The target is HypA from Eggerthella, a maturation factor that helps deliver nickel to hydrogenases. The site lies mostly on helices near the start and middle of its chain, with adjoining loops. The binder is a nanobody, numbered sequentially rather than by an antibody scheme. All structures and outcomes here are model predictions, untested by experiment.

Target: MHEMALVHNVVEAVLEHAEDIGAKEVGAVLLTIGEGRDVVESFMQGLFAFLARGTVAERAKLVIRRVPYTVRCTCCGTVFPLNVRNASTWVCPHCAAERQYRLHAGMEFTIDRIQVVGDARLEQVG

Starting nanobody: QVQLVESGGGLVQAGASLRLSCAASGSIDSGSRYVYGWYRQAPGKQRELVAAIPGGDDITNYADSVKGRFTISRDRAKNMVYLQMNSLKPEDTAVYYCNFAEFQRGPYTESWGQGTQVTVSS

Backbone model:
Amino acid sequence: MHEMALVHNVVEAVLEHAEDIGAKEVGAVLLTIGEGRDVVESFMQGLFAFLARGTVAERAKLVIRRVPYTVRCTCCGTVFPLNVRNASTWVCPHCAAERQYRLHAGMEFTIDRIQVVGDARLEQVG
Amino acid sequence: QVQLVESGGGLVQAGASLRLSCAASGSIDSGSRYVYGWYRQAPGKQRELVAAIPGGDDITNYADSVKGRFTISRDRAKNMVYLQMNSLKPEDTAVYYCNFAEFQRGPYTESWGQGTQVTVSS
């Protein structure tokens, strides 16, 4: 897994967005990360702060929401959780089909939004 | 371009210590941000981050499974990165890789060593 590459991409995207909206300081970055992504969250927060030094995002906090790893049965359409380390979870709980599923959720890595410091005050025009 | 060579792996008993070394050579762009990391890969598992140390400061990060037992450190004069591994467990058995990642606005590069095997017998 490439936490360093992932965090680099997050920093780049946050700074581009902050520049587009004229933000003077980013307070938070809201991320959705699926549980199928094997990342160390504390490392991501520390690396983000390091890479964002000297930018409008240097003090921003990462707020991470995790999404359960789930699959959809290709036989009956039931969505169910799956643990890749526990073979008893590889069976559809509705129709008992074995290993007949495709990813439904849990591999996401997305920036949901950024929060700017004092953005309500900055947006008071006219 | 940075090149990395790991050393210090071996076979040890549970409870023992090892110190891994990573010799870094080559040039780092002036003004770039960079991070050294130690990763490990056990048989049948994905490569996982164990410890990281950014250049230019002393903030370190560790995987939960190694906190309190492993310490990442640098010798900046020798361009060395170390992983001190104490209280080793059979679960620590893996190939350990040194990683160097260099960051700038836009470009991203990283380098990997060839790895060093650590085997911990029970």

Each mutant is made from and compared with the parent, the best design so far.

## Mutant 1

Problem: Would changing arginine 33 to leucine, in CDR1, let the binder outcompete its parent?

Solution: No, it is predicted to lose. Arg33 rests against the target's Phe50 and Leu51 and hydrogen-bonds to the backbone of target Arg53. Leucine cannot make that side-chain bond, a likely cost, though the mutant's pose is uncertain.

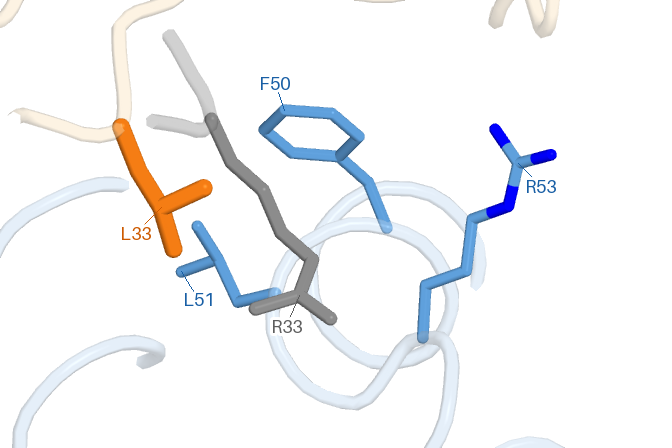
Arginine 33 (old side chain, gray) to leucine (new, orange), beside target Phe50, Leu51 and Arg53 (blue). These views use one predicted model apiece and draw its polar contacts as dashes; the discussion ignores those that don't recur across predictions.

## Mutant 2

Problem: Is arginine 33 to serine predicted to make a better binder?

Solution: No, a worse one. No reliable pose emerges, but serine is probably too short to cover the target's Phe50 and Leu51 or reach its backbone.

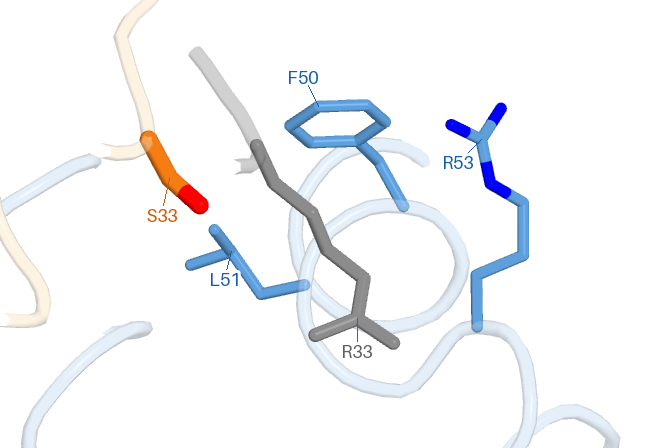
Arginine 33 to serine, near target Phe50, Leu51 and Arg53.

## Mutant 3

Problem: Would isoleucine 59 to tyrosine, with glutamate 110 to histidine, alter binding?

Solution: Yes, it is expected to weaken. In the parent, Ile59 of CDR2 only grazes target Arg53, while Glu110 of CDR3 hydrogen-bonds to target His2. The mutant cannot be placed with confidence, and neither change can be blamed alone.

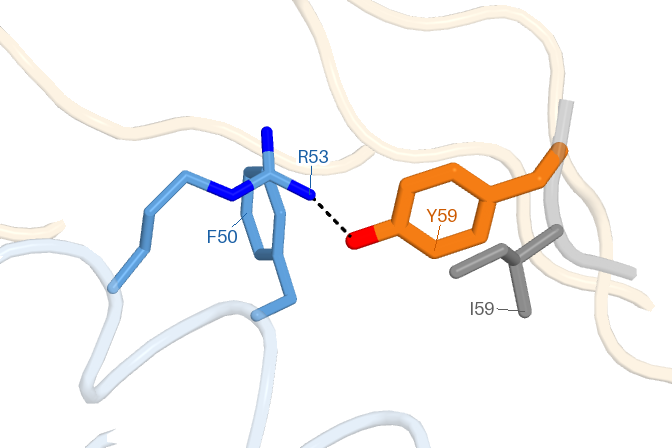
Isoleucine 59 to tyrosine, near target Phe50 and Arg53.

## Mutant 4

Problem: Would tyrosine 36 to arginine, in CDR1, outcompete the parent?

Solution: Plausibly not; the predictions look evenly matched. Tyr36 just brushes target Met4, and arginine finds no lasting partner, so the position seems peripheral. The binder's Arg33 also loses its packing on target Phe50, without evident cost.

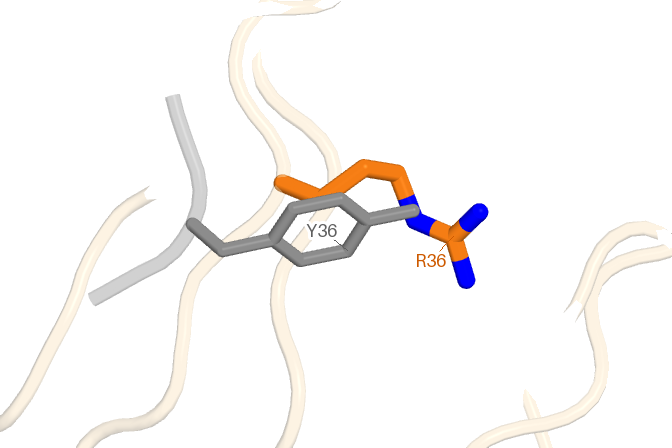
Tyrosine 36 to arginine, with no target residue close enough to draw.

## Mutant 5

Problem: Is arginine 105 to methionine, with tyrosine 108 to phenylalanine, predicted to bind better?

Solution: No, comparably. In the parent's CDR3, Arg105 forms salt bridges with target Glu12 and Glu19 and leans on Leu15, while Tyr108 covers target Met4, Ala5 and His8. Methionine gives up the charge, and phenylalanine keeps the ring. With the new pose in doubt, contacts cannot explain the tie.

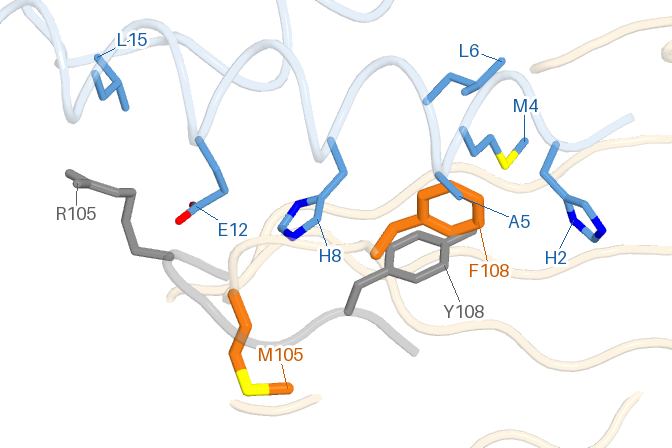
Arginine 105 to methionine and tyrosine 108 to phenylalanine, laid onto the parent's pose near target Met4, Ala5, His8, Glu12 and Leu15.

## Mutant 6

Problem: Would arginine 33 to histidine make any difference to binding?

Solution: Yes, the model expects weaker binding. The pose is unresolved, but histidine, shorter and mostly neutral, presumably cannot match arginine's reach across target Phe50 and Leu51 to the backbone.

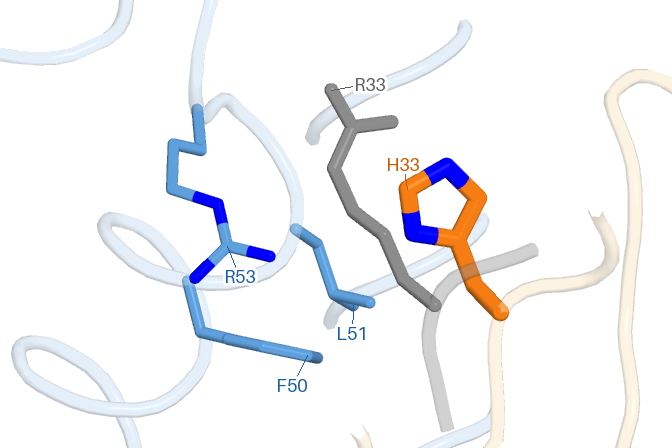
Arginine 33 to histidine, beside target Phe50, Leu51 and Arg53.

## Mutant 7

Problem: Would glutamine 104 to arginine, in CDR3, outcompete the parent?

Solution: Yes, it is predicted to, and it becomes the parent. Both residues make only glancing contact with target His8 and Glu12, so contacts do not explain the gain. Positive charge may suit this acidic helix from a distance.

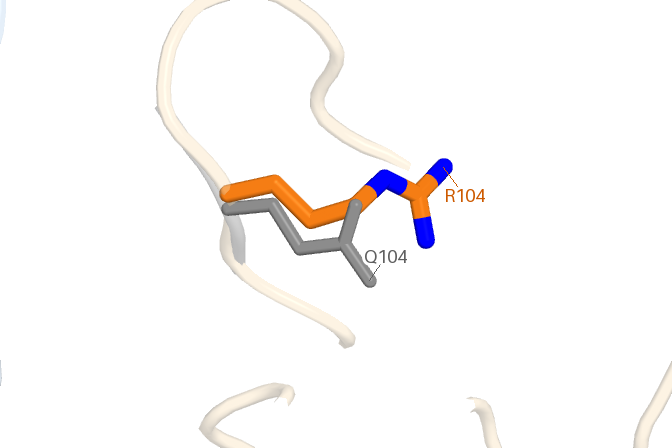
Glutamine 104 to arginine, with no target residue within drawing range.

## Mutant 8

Problem: Is arginine 33 to threonine, with tyrosine 108 to arginine, predicted to bind better?

Solution: No, far worse. The parent's Arg33 lies along target Phe50, Leu51 and Arg53, bonding to the backbone there, and its Tyr108 covers target Met4, Ala5 and His8. Shortening one and charging the other may disrupt both patches, but the pose is unreliable and their effects are inseparable.

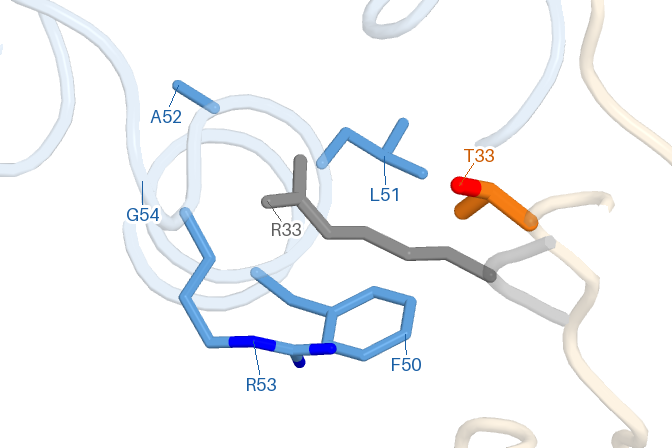
Arginine 33 to threonine, near target Phe50, Leu51 and Arg53.

## Mutant 9

Problem: Would proline 54 to methionine, in CDR2, alter binding?

Solution: Yes, it is predicted to strengthen, and the change is kept. Proline packs only against target Phe50, whereas methionine also reaches Phe43 and Leu47. Its flexible, nonpolar chain likely fills this hydrophobic surface better. The binder's Phe103 also gains target Leu47, while its Leu49 and Trp112 lose target Glu3 and His2, respectively.

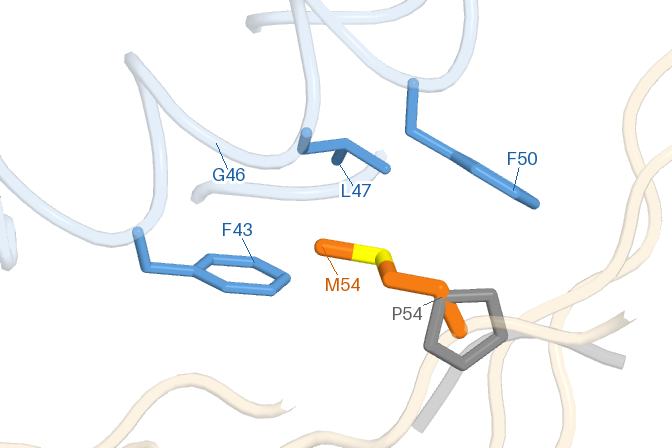
Proline 54 to methionine, beside target Phe43, Gly46, Leu47 and Phe50.

## Mutant 10

Problem: Would tyrosine 34 to phenylalanine, in CDR1, outcompete the parent?

Solution: Plausibly not; they are modelled as about equal. Either ring only skims target Phe50, so the hydroxyl appears unimportant. The binder's Met54 picks up target Gly46, but the parent stays.

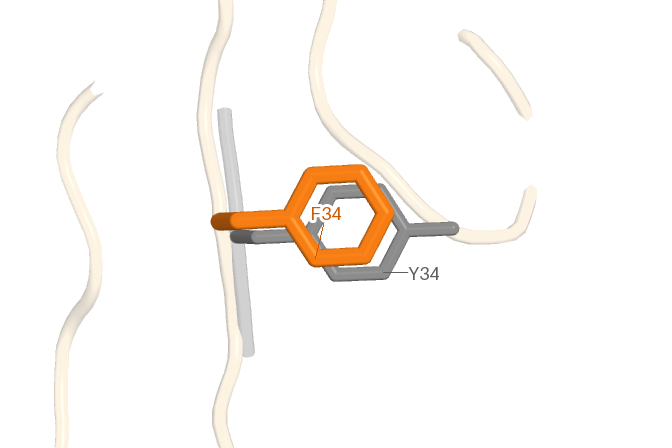
Tyrosine 34 to phenylalanine, with no target residue near enough to show.

## Mutant 11

Problem: Is asparagine 99 to glutamate, at the base of CDR3, predicted to bind better?

Solution: No, comparably. Asparagine scarcely meets target Met4, while the longer glutamate packs against it. Burying charge beside methionine may offset the added contact.

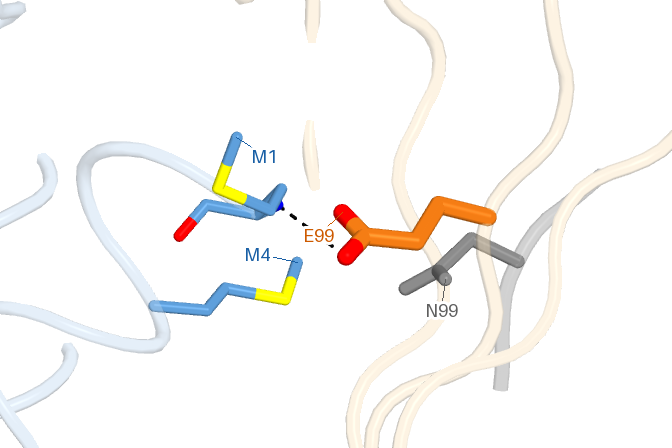
Asparagine 99 to glutamate, near target Met1 and Met4.

## Mutant 12

Problem: Would alanine 52 to tyrosine, with proline 107 to serine, alter binding?

Solution: Yes, computed binding is stronger, and both changes carry forward. In CDR2, Ala52 contacts target Phe43; tyrosine's ring extends to Leu47, which the binder's Met54 and Phe103 give up. In CDR3, Pro107 hardly meets target His8, whereas Ser107 makes a backbone hydrogen bond with it, perhaps because serine has the amide hydrogen proline lacks.

Elsewhere, the binder's Leu49 gains target Met4, its Met54 gains target Gly46, and its Asn61 bonds to the backbone of target Ser42. Either change, or both, could account for the improvement.

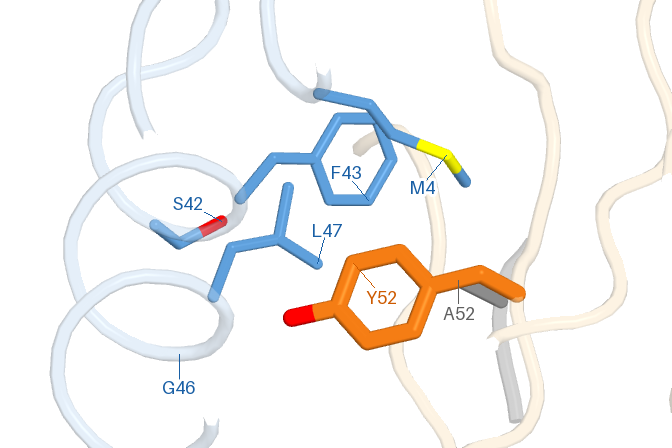
Alanine 52 to tyrosine, near target Met4, Ser42, Phe43, Gly46 and Leu47.

## Mutant 13

Problem: Would valine 35 to glutamine, in CDR1, outcompete the parent?

Solution: No, it is predicted to lose badly. Valine nestles against target Met4 and Phe50. A longer, polar side chain probably suits that greasy spot poorly, though no trustworthy pose shows how.

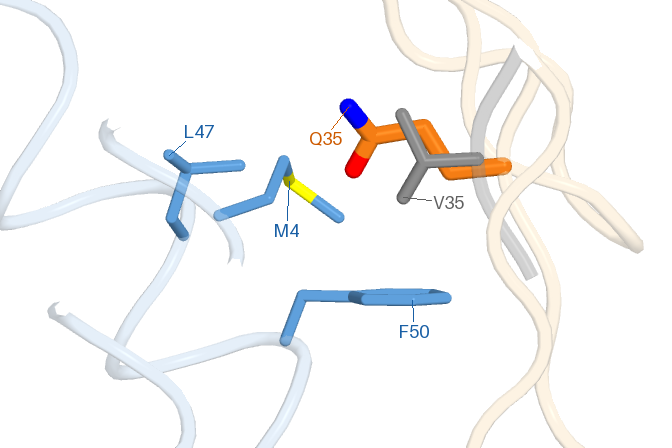
Valine 35 to glutamine, beside target Met4, Leu47 and Phe50.

## Mutant 14

Problem: Is valine 35 to lysine predicted to bind better?

Solution: No, far worse. Lysine keeps target Met4 but loses Phe50. Although the binder's Tyr52 gains Met4, its Arg33 loses a bond to target Phe50's backbone, its Met54 leaves target Gly46, and its Arg105 loses the salt bridge with target Glu12. Like glutamine, lysine seems too long and polar here.

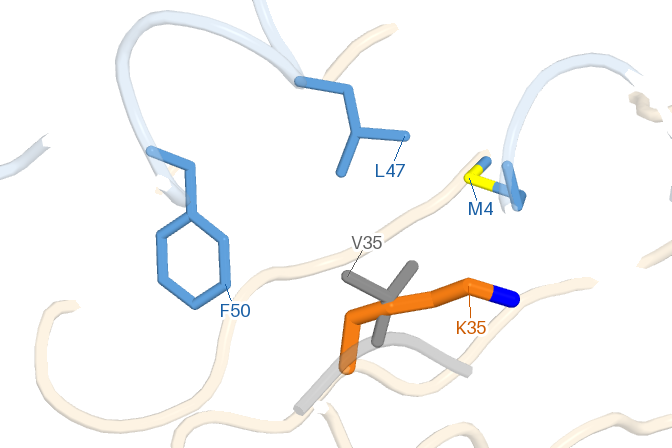
Valine 35 to lysine, beside target Met4, Leu47 and Phe50.

## Mutant 15

Problem: Would arginine 33 to leucine, with aspartate 57 to asparagine, alter binding?

Solution: Yes, it is predicted to be much weaker. Leu33 packs on target Phe50 and Leu51 but forfeits arginine's hydrogen bonds to the backbone of those residues and Arg53. In CDR2, neutral Asn57 loses aspartate's salt bridge with target Arg53, merely skimming it and Phe50. Both losses may matter, though only the leucine has been tried alone, in an earlier parent.

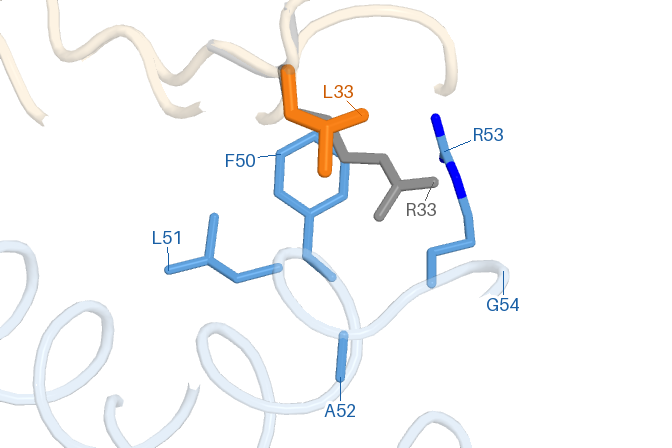
Arginine 33 to leucine, near target Phe50, Leu51 and Arg53.

## Mutant 16

Problem: Would glycine 106 to arginine, with tyrosine 108 to phenylalanine, outcompete the parent?

Solution: Yes, it is predicted to, and both changes are kept. Arg106 retains glycine's backbone hydrogen bond with target Glu12, and Phe108 covers target Met4, Ala5 and His8 as tyrosine does. The binder's Arg105 adds packing on Glu12. Extra positive charge may help, but neither change is tried alone.

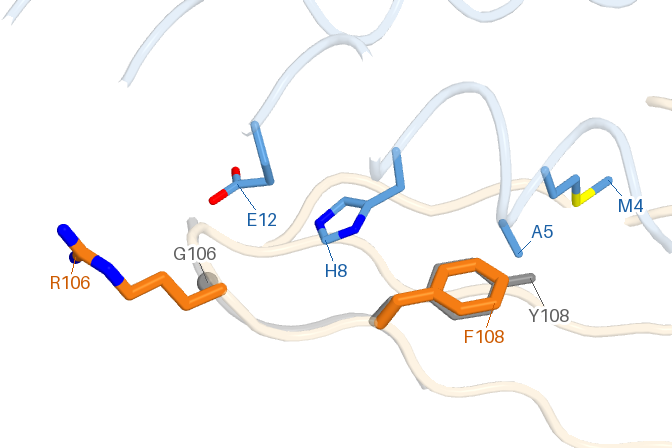
Glycine 106 to arginine and tyrosine 108 to phenylalanine, near target Met4, Ala5, His8 and Glu12.

## The resulting design

Mutant 16 is the best overall, predicted to bind far better than the start, with a confidently modelled interface. It carries Tyr52, Met54, Arg104, Arg106, Ser107 and Phe108.

Final nanobody: QVQLVESGGGLVQAGASLRLSCAASGSIDSGSRYVYGWYRQAPGKQRELVAYIMGGDDITNYADSVKGRFTISRDRAKNMVYLQMNSLKPEDTAVYYCNFAEFRRRSFTESWGQGTQVTVSS

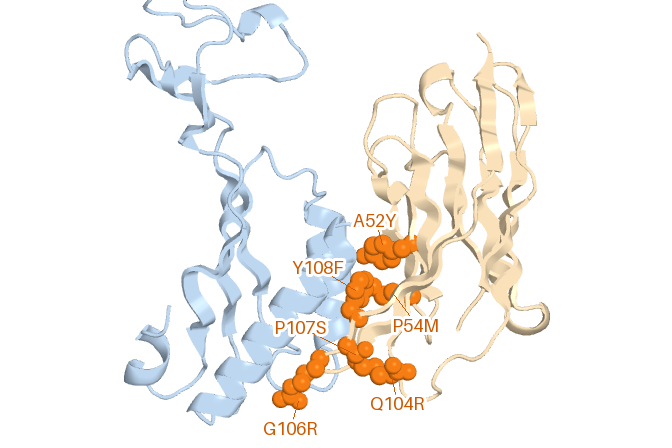
The final complex, with the target pale blue, the binder pale orange and the changed side chains as orange spheres.

## What the target wants

The predictions favor nonpolar cover for the target's Met4, Phe43, Leu47, Phe50 and Leu51. The binder supplies it through compact Val35, larger Leu49, Tyr52 and Met54, and rings at 103 and 108.

Around target Arg53, they favor the binder's long Arg33 for backbone hydrogen bonds and, less certainly, acidic Asp57 for a salt bridge. Along target His8 and Glu12, they favor backbone bonds from CDR3 and arginines at 104 to 106, though the charge at 105 is not shown to be essential.

They disfavor replacing the binder's Arg33 with shorter residues or putting long, polar ones at 35. The changes tried at binder positions 34, 36 and 99 make little predicted difference.